# An antibody meets acyl carrier protein

An aspartate on an acidic helix marks this site on acyl carrier protein from the Bacteroidota/Chlorobiota group, with glutamates and a hydrophobic patch nearby. The binder is an antibody Fv. All structures and outcomes here come from computer prediction, and none from an assay.

Target: MLNSVNQQVIDFTAAYTGTSPGAIDDSTTLVSLGIVTREDCVEYIIELEDSFNLTYEEGDANGIETVGNATALIEKKLGGPAS

Starting antibody: VH: EVKLHQSGAELVNPGASVKISCKAPGYSLIFFRIEWVKQRPGHGLEWIGEINVLIGNTNYNEKFKDKATFTADTSSNTAYMQLSSLTSDDSAVYYCAKGRRHYWGQGTTVTVSS VL: DIELTQSPSSMYASLGERVTITCKASQDIKKKLNWFQQKPGKSPKTLIYHASYLSDGVPSRFSGSGSGQDYSLIISSLEFEDMGIYYCLQFGSDTSTFGGGTKLELK

Predicted complex (target, then binder):
């Protein structure tokens, strides 16, 4: 059974950062998890999108500050029309 | 730098099978794409295929489709590649790599005796 | 399958020289290309990921560029430790392909 996109993003983020998934929710900032620089965020988003078999596109990491923002990005790319 | 740890060298008879393991210390490997790569002595890198356990997906190079099988064990946090029906052409170093940044394992040498 | 043609297959270069290695894909791979360095007896080491992002700990003299079908790895000023074999890998489809490799030798 597949978990929700949000739970899958939380589980990925916990594995990526070495933290407990129970310590992460939508409001958790990427900075608080050690994803601090612009380059850190791009790297995280590349790997997150790849875990969903999605293609990273320039600008995808823009405005991604929280785990909730990352969930919204994934939901958009999974359910939205391709541009 | 986190390195992937692969199982040790194998000396095996023709016709046998081997199972190579790949794991990362300290966290779950199964949320990442794991790629498998072959390199014969004096040759370039050859992509065998990949597994993404999170979405339940495997892709194989057609050349290796009947040779290699990828699995993962969530309880041991380990990815595996099984090579079957070994011949001397299968003697090589085999690598695993994690994610799109390709964090590489140290390699596993398989030697198929004659 | 996406074909990936890496050039040159080997080259000699002098210390301090600018070195360019290219990979051409048979179709648009949307920057889904990595560059690796391999030294004798060692695992490959990732230099550049997703066409242009420099991997952690890789000297800034390395850079990657390109889009569509055409990609380049550039060493701005060659150093002795840069000797080895370089590979590109495309992952623009379900099946990935390595380039044939470029052996970089001093002189």
């Amino acid at each position: 059974m597949l978990n929700s996109v949000n739970q899958q993003v939380i589980d990925f983020t916990a594995a990526y950062t070495g933290t407990s998934p129970g310590a992460i929710d939508d409001s958790t900032t990427l900075v608080s998890l050690g994803i601090v620089t612009r380059e850190d965020c791009v790297e995280y988003i590349i790997e997150l999108e790849d875990s969903f078999n999605l293609t990273y596109e320039e600008g995808d990491a823009n405005g991604i500050e929280t785990v909730g923002n990352a969930t919204a990005l994934i939901e958009k790319k999974l359910g939205g029309p391709a541009s | 730098e986190v390195k992937l740890h692969q199982s040790g060298a194998e000396l095996v008879n023709p016709g046998a099978s081997v199972k190579i393991s790949c794991k990362a210390p300290g966290y779950s490997l199964i949320f990442f794409r794991i790629e498998w790569v072959k390199q014969r002595p004096g040759h370039g890198l050859e992509w065998i295929g990949e597994i993404n356990v999170l979405i339940g997906n495997t892709n194989y190079n057609e050349k290796f489709k009947d040779k290699a099988t990828f699995t993962a064990d969530t309880s041991s946090n380990t990815a595996y590649m099984q090579l079957s029906s070994l011949t001397s052409d299968d003697s090589a170093v085999y690598y695993c790599a994690k994610g799109r940044r390709h964090y590489w394992g140290q390699g596993t040498t398989v030697t198929v005796s004659s | 399958d996406i074909e990936l043609t890496q050039s040159p297959s080997s080259m000699y270069a002098s210390l301090g020289e600018r070195v360019t290695i290219t990979c051409k894909a048979s179709q648009d791979i949307k920057k889904k290309l990595n560059w690796f360095q391999q030294k004798p007896g060692k695992s490959p080491k990732t230099l550049i990921y997703h066409a242009s992002y420099l991997s952690d700990g890789v000297p800034s003299r390395f850079s990657g560029s390109g889009s569509g079908q055409d990609y380049s790895l550039i060493i701005s000023s060659l150093e002795f430790e840069d000797m080895g074999i370089y590979y590109c890998l495309q992952f623009g489809s379900d099946t990935s392909t390595f380039g044939g490799g470029t052996k970089l030798e001093l002189k």

Numbering runs sequentially along each chain. Antibody residues are labelled heavy-chain or light-chain, and unlabelled residues, like that aspartate, D50, are the target's. Each mutant is built on and compared with the template, the best design so far.

## Heavy-chain Y103R

Q: What does arginine do at heavy-chain Y103, in CDR-H3?

A: Predicted binding is essentially unchanged, and the template stays. A hydrogen bond to E43 becomes a salt bridge, with no evident advantage.

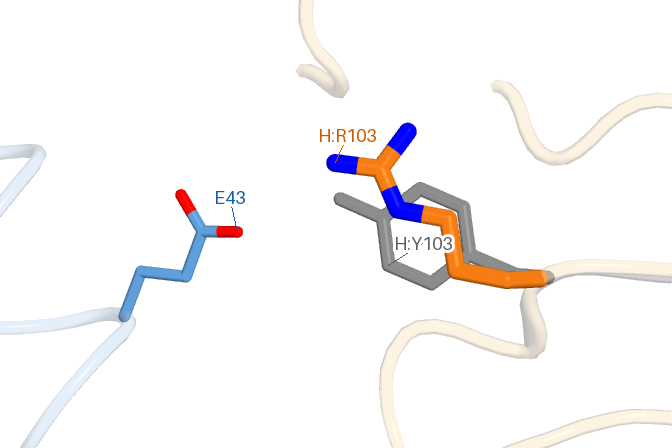
Heavy-chain Y103R beside E43, with the old side chain gray, the new one orange and target residues blue. Throughout, dashed lines are the polar contacts of just the one model drawn; the discussion ignores those that don't recur across predictions.

## Heavy-chain I55L

Q: Can leucine stand in for heavy-chain I55, in CDR-H2?

A: The replacement is predicted to be neutral and is not kept. Isoleucine rests against N53, while its isomer only grazes S51 and N53.

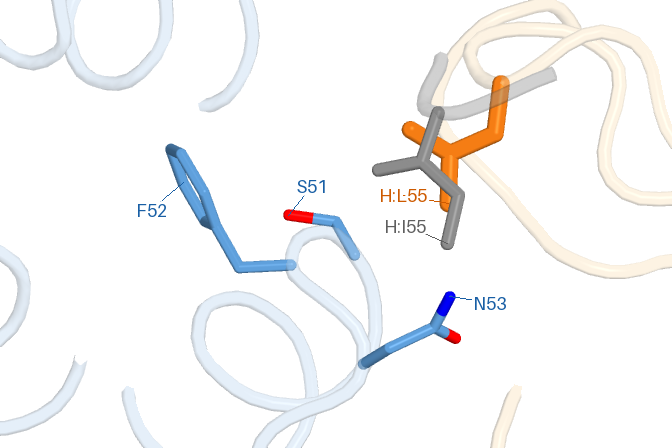
Heavy-chain I55L with S51, F52 and N53.

## Heavy-chain I55N

Q: What about polar asparagine at the same position?

A: Predicted affinity is lower. The N53 contact disappears and the antibody docks differently, suggesting that a hydrophobic side chain helps seat this loop.

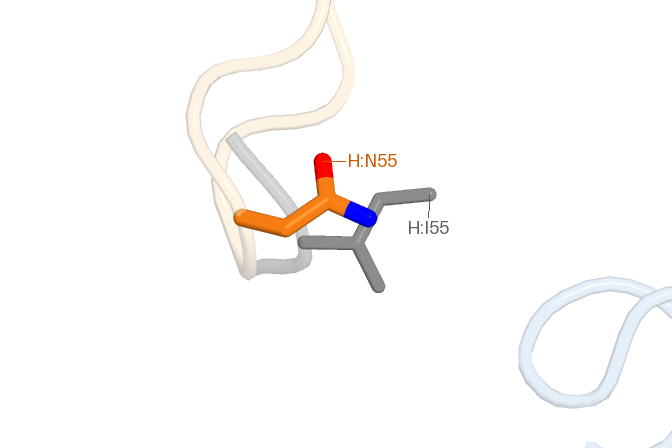
Heavy-chain I55N, with the old binder laid onto the new pose.

## Heavy-chain R100K/light-chain H50Y

Q: How does lysine at heavy-chain R100 (CDR-H3) combine with tyrosine at light-chain H50 (CDR-L2)?

A: The mutant comes out far behind in the prediction, with no reliable placement on the target. In the template, the arginine forms a salt bridge with D50 and a backbone hydrogen bond to E47, while the histidine lies against I46 and Y56. Either replacement could be responsible.

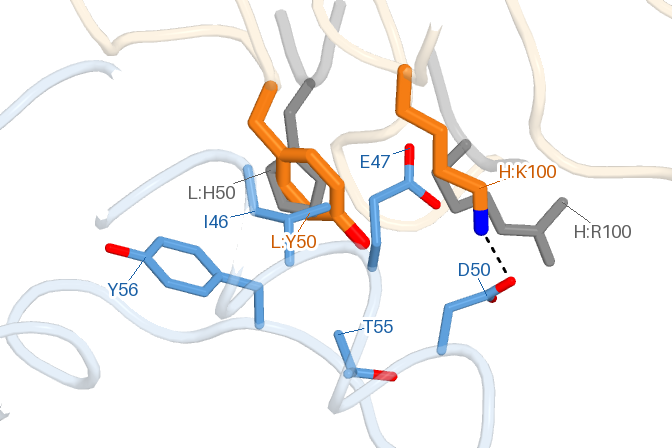
Heavy-chain R100K/light-chain H50Y with I46, E47, D50 and Y56.

## Heavy-chain R100N

Q: What if heavy-chain R100 alone becomes asparagine?

A: Predicted binding is greatly reduced, and the docking is again uncertain. Short, neutral asparagine probably cannot reproduce arginine's packing and charge pairing with D50.

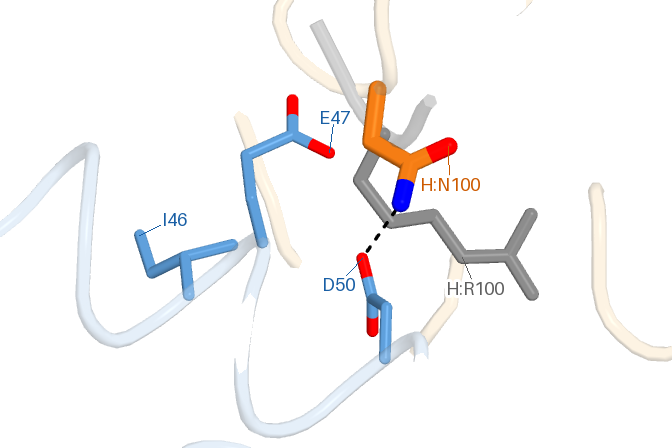
Heavy-chain R100N with I46, E47 and D50.

## Heavy-chain N57L

Q: How does leucine fare at heavy-chain N57, in CDR-H2?

A: It is predicted to improve binding and joins the template. Asparagine has no consistent target contact, and leucine just brushes N53, too little to explain the gain fully.

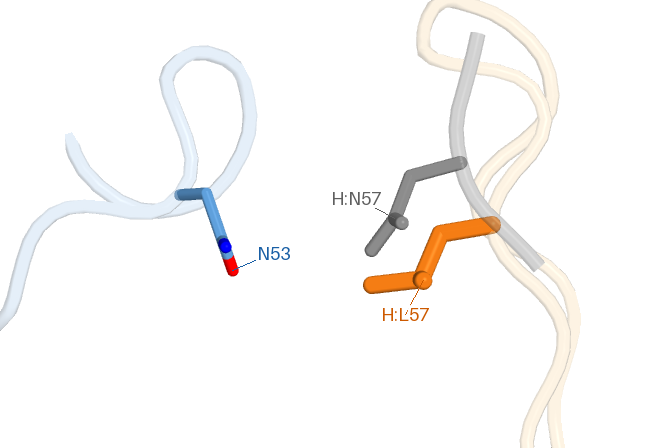
Heavy-chain N57L beside N53.

## Heavy-chain R33T/L54S

Q: What happens with threonine at heavy-chain R33 (CDR-H1) and serine at heavy-chain L54 (CDR-H2)?

A: Predicted affinity is much lower, and no trustworthy pose emerges. The original arginine pairs with D50 and hydrogen-bonds to N53, whereas the leucine merely skims S51. The lost charge is a plausible cause, but it is not isolated.

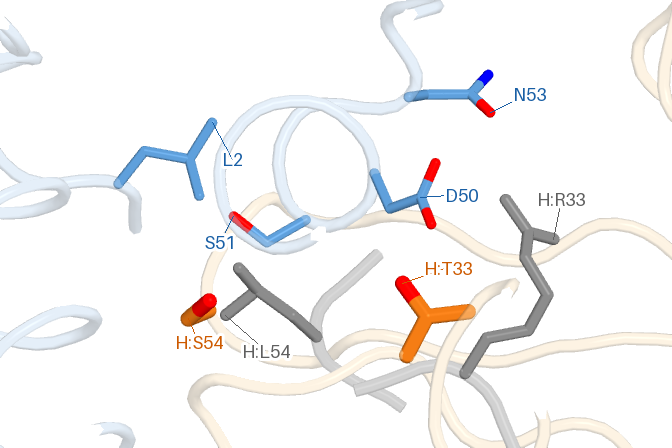
Heavy-chain R33T/L54S with L2, D50, S51 and N53.

## Heavy-chain F31G/L54A

Q: What about glycine at heavy-chain F31, in CDR-H1, with alanine at heavy-chain L54?

A: The pair is predicted to be strongly deleterious. Phenylalanine's packing against D11, F12 and A15 is gone, as is leucine's touch on S51. In a different pose, glycine grazes T17, L33 and G34, and alanine grazes G18. The ring may be an anchor, though both replacements could contribute.

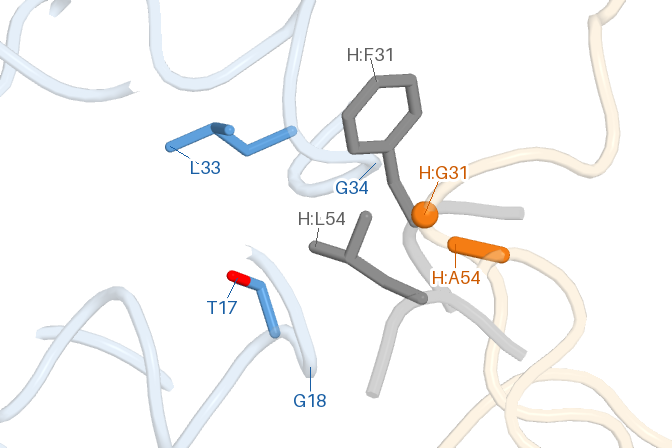
Heavy-chain F31G/L54A with T17, G18, L33 and G34, the old binder overlaid on the new pose.

## Heavy-chain G99Y

Q: What does tyrosine do at heavy-chain G99, in CDR-H3?

A: It is predicted to impair binding severely. Glycine lightly touches E47, but tyrosine finds no steady partner and the pose shifts. Heavy-chain R100 loses its E47 hydrogen bond and D50 packing, and light-chain K32 loses its bond to T55. The loop probably needs glycine's small size or flexibility.

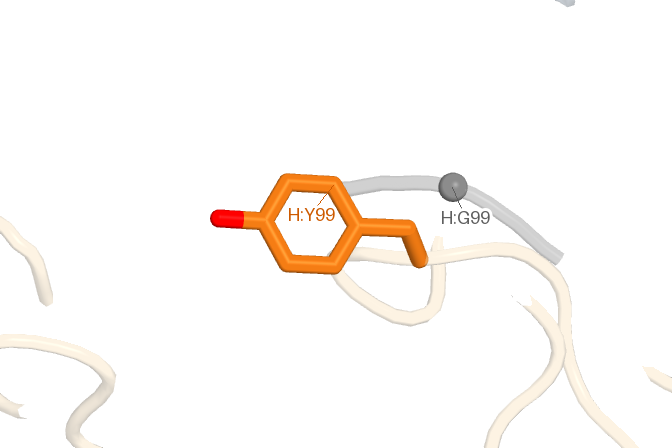
Heavy-chain G99Y, with the old binder superimposed on the new pose.

## Light-chain H50Y

Q: How does light-chain H50Y behave alone?

A: Predicted binding is improved, and this mutant becomes the template. Tyrosine keeps the packing against I46 and Y56 and adds a hydrogen bond to the Y56 backbone, although light-chain Y49 stops packing against E43. This points to heavy-chain R100K as the likely problem in the earlier pair.

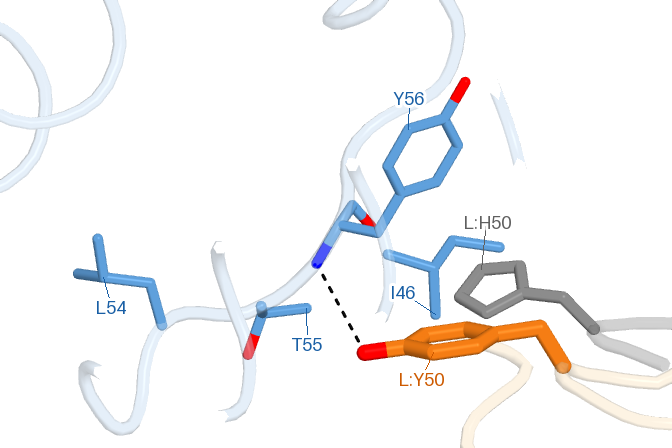
Light-chain H50Y with I46, L54, T55 and Y56.

## Heavy-chain S28K/F31N

Q: What if CDR-H1 takes lysine at heavy-chain S28 and asparagine at heavy-chain F31?

A: The mutant falls far behind in the prediction. The antibody sits differently: serine's slight contact with A15 is lost, lysine has no stable partner, and asparagine only brushes Y16. Again, removing the ring from D11, F12 and A15 accompanies a changed pose.

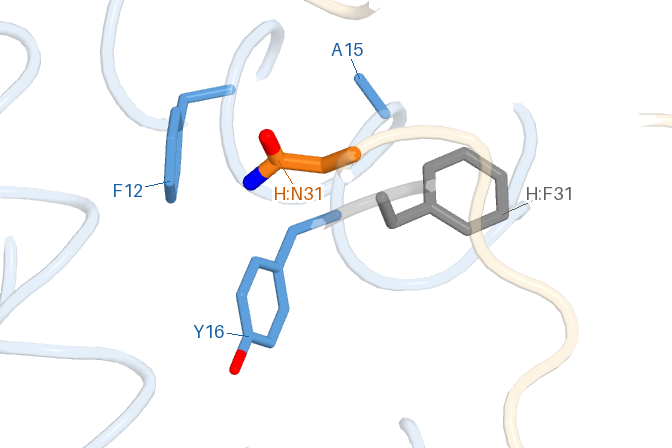
Heavy-chain F31N with F12, A15 and Y16, the old binder overlaid on the new pose.

## Heavy-chain R100N on the updated template

Q: How does heavy-chain R100N fare with heavy-chain N57L and light-chain H50Y in place?

A: Predicted affinity is again much lower. Asparagine touches D50 and makes a backbone hydrogen bond to it, but arginine's salt bridge, I46 packing and E47 bond are gone. Heavy-chain R33 also loses its bond to N53. Simply contacting D50 seems insufficient.

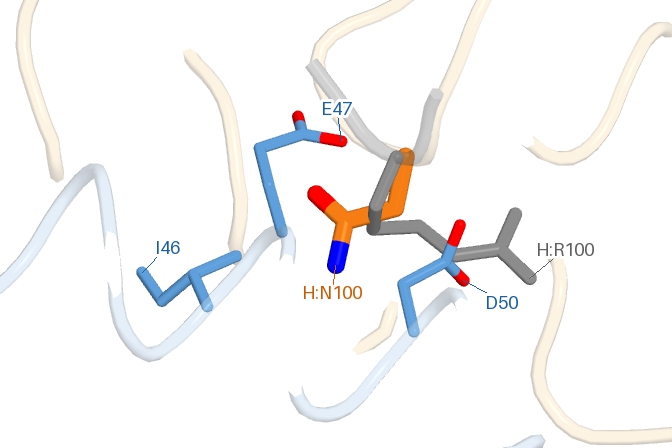
Heavy-chain R100N beside I46, E47 and D50.

## Heavy-chain F31R

Q: On this acidic target, what does arginine do at heavy-chain F31?

A: Predicted binding is sharply reduced. Arginine lies against Y16 instead of D11, F12 and A15, and the pose shifts. Heavy-chain F32 loses F12, and heavy-chain R33 and I55 lose N53. New contacts, including a salt bridge from heavy-chain R101 to E39, do not compensate. This lone replacement supports the phenylalanine's role as an anchor.

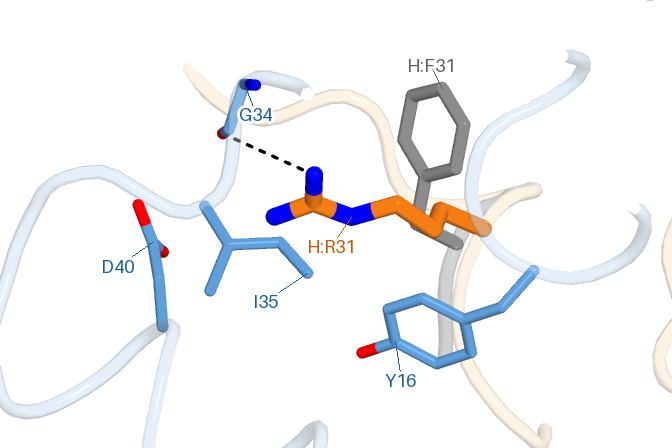
Heavy-chain F31R with Y16, G34, I35 and D40, the old binder overlaid on the new pose.

## Heavy-chain N52R/light-chain Y49W

Q: What comes of arginine at heavy-chain N52 (CDR-H2) with tryptophan at light-chain Y49 (framework)?

A: The pair is predicted to be beneficial, and both enter the template. Where asparagine grazes D50, S51 and N53, arginine forms a salt bridge with D50 and hydrogen-bonds to its backbone and to N53. Tryptophan trades tyrosine's E43 hydrogen bond for broader packing, adding E39, V42 and E43 to I46.

The neighbours adjust. Heavy-chain R100 gives up its D50 salt bridge, heavy-chain R33 loses its N53 bond, and light-chain K32 switches from T55 to the Y56 backbone. Neither replacement can be credited alone.

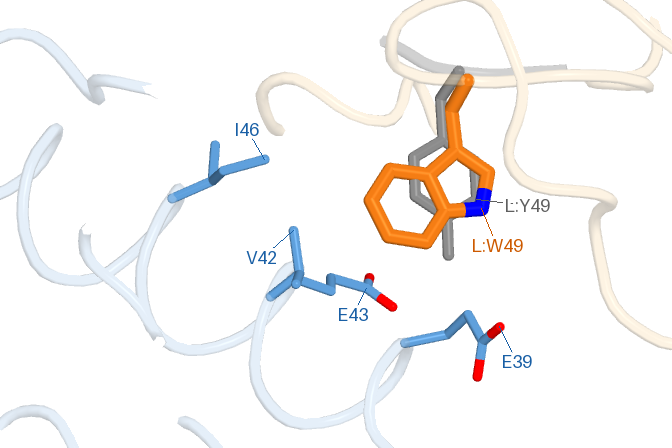
Light-chain Y49W with E39, V42, E43 and I46, the old binder overlaid on the new pose.

## Heavy-chain F31Y/R33I

Q: What about tyrosine at heavy-chain F31 with isoleucine at heavy-chain R33?

A: This mutant comes out behind in the prediction. Tyrosine preserves the ring's contacts, while isoleucine touches D50 without a salt bridge. Heavy-chain R100 regains its D50 bridge and light-chain K30 gains one to E57, but heavy-chain L54 loses its S51 packing. The missing arginine is the likelier cause, though it is not tested separately.

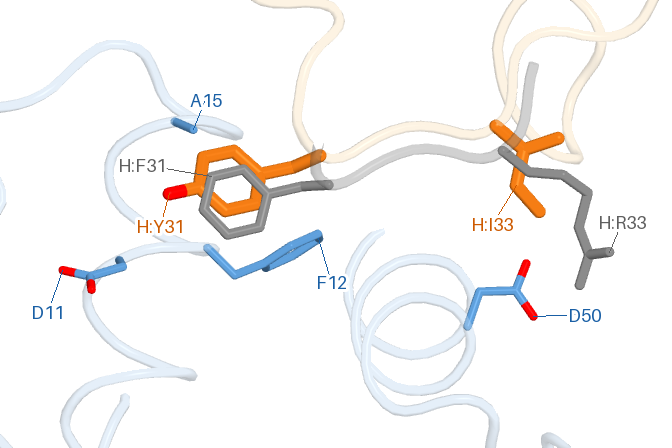
Heavy-chain F31Y/R33I with D11, F12, A15 and D50.

## Heavy-chain L54R

Q: How does arginine fare at heavy-chain L54?

A: Predicted affinity is higher, and the replacement is kept. Leucine's packing against S51 gives way to hydrogen bonds with Q8 and the S51 backbone, presumably because the long, polar side chain can reach both helices. Heavy-chain F32 also gains packing against A15, and heavy-chain L57 against N53.

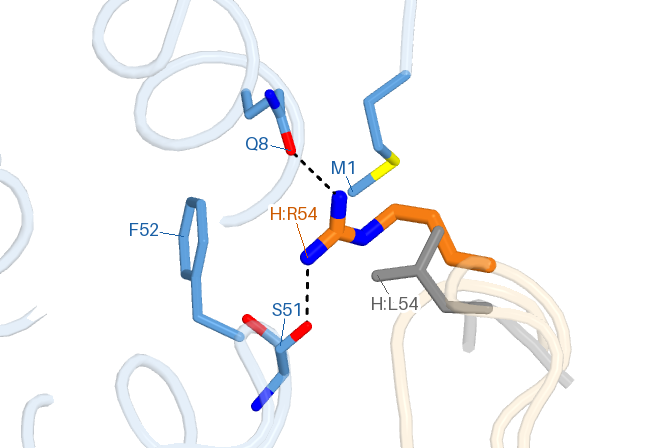
Heavy-chain L54R with M1, Q8, S51 and F52.

## Heavy-chain Y103R on the updated template

Q: What does heavy-chain Y103R do in this setting?

A: It is again predicted to be neutral, so tyrosine stays. This time arginine makes only glancing contact with E43 in place of the hydrogen bond.

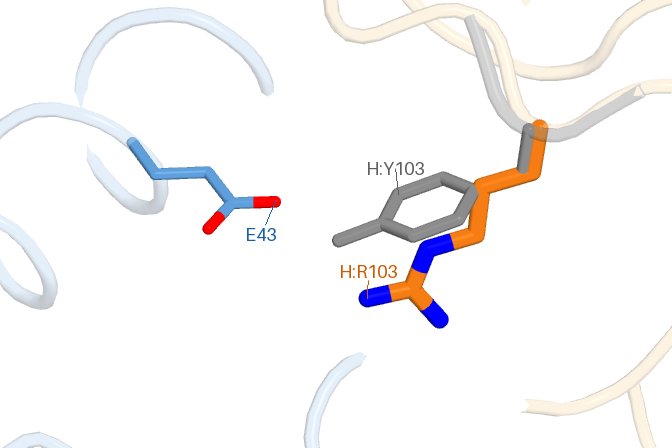
Heavy-chain Y103R beside E43.

## The final design

The best design carries heavy-chain N52R/L54R/N57L and light-chain Y49W/H50Y, and comes out far ahead of the start in the prediction, with a confidently modelled interface.

Final antibody: VH: EVKLHQSGAELVNPGASVKISCKAPGYSLIFFRIEWVKQRPGHGLEWIGEIRVRIGLTNYNEKFKDKATFTADTSSNTAYMQLSSLTSDDSAVYYCAKGRRHYWGQGTTVTVSS VL: DIELTQSPSSMYASLGERVTITCKASQDIKKKLNWFQQKPGKSPKTLIWYASYLSDGVPSRFSGSGSGQDYSLIISSLEFEDMGIYYCLQFGSDTSTFGGGTKLELK

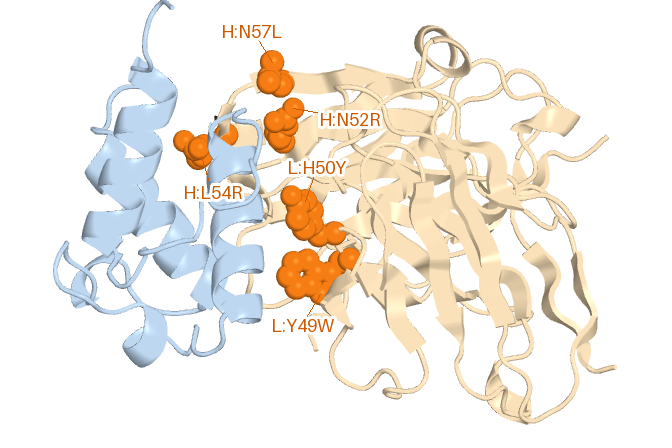
The final complex, with the target pale blue, the binder pale orange and side chains that differ from the start as orange spheres.

## What this target wants

The predictions favor arginines along the acidic helix: heavy-chain R33 and R52 at D50, heavy-chain R100 across I46, E47 and D50, and heavy-chain R101 at E43. Heavy-chain R54 extends the hydrogen bonding to Q8 and S51, while light-chain K30 and K31, never varied here, pair with E57 and E58.

They also favor aromatic rings on two patches. Heavy-chain F31 and F32 cover F12 and A15, and light-chain W49, Y50 and Y53 cover the surface around V42, I46 and Y56. Near N53, aliphatic side chains suit heavy-chain positions 55 and 57 better than asparagine.

Positive charge alone is not enough: arginine is predicted to be neutral at heavy-chain position 103 and strongly deleterious at heavy-chain position 31. The predictions argue against removing that position's ring, shortening heavy-chain R100, putting bulk at heavy-chain G99 and, less certainly, giving up heavy-chain R33.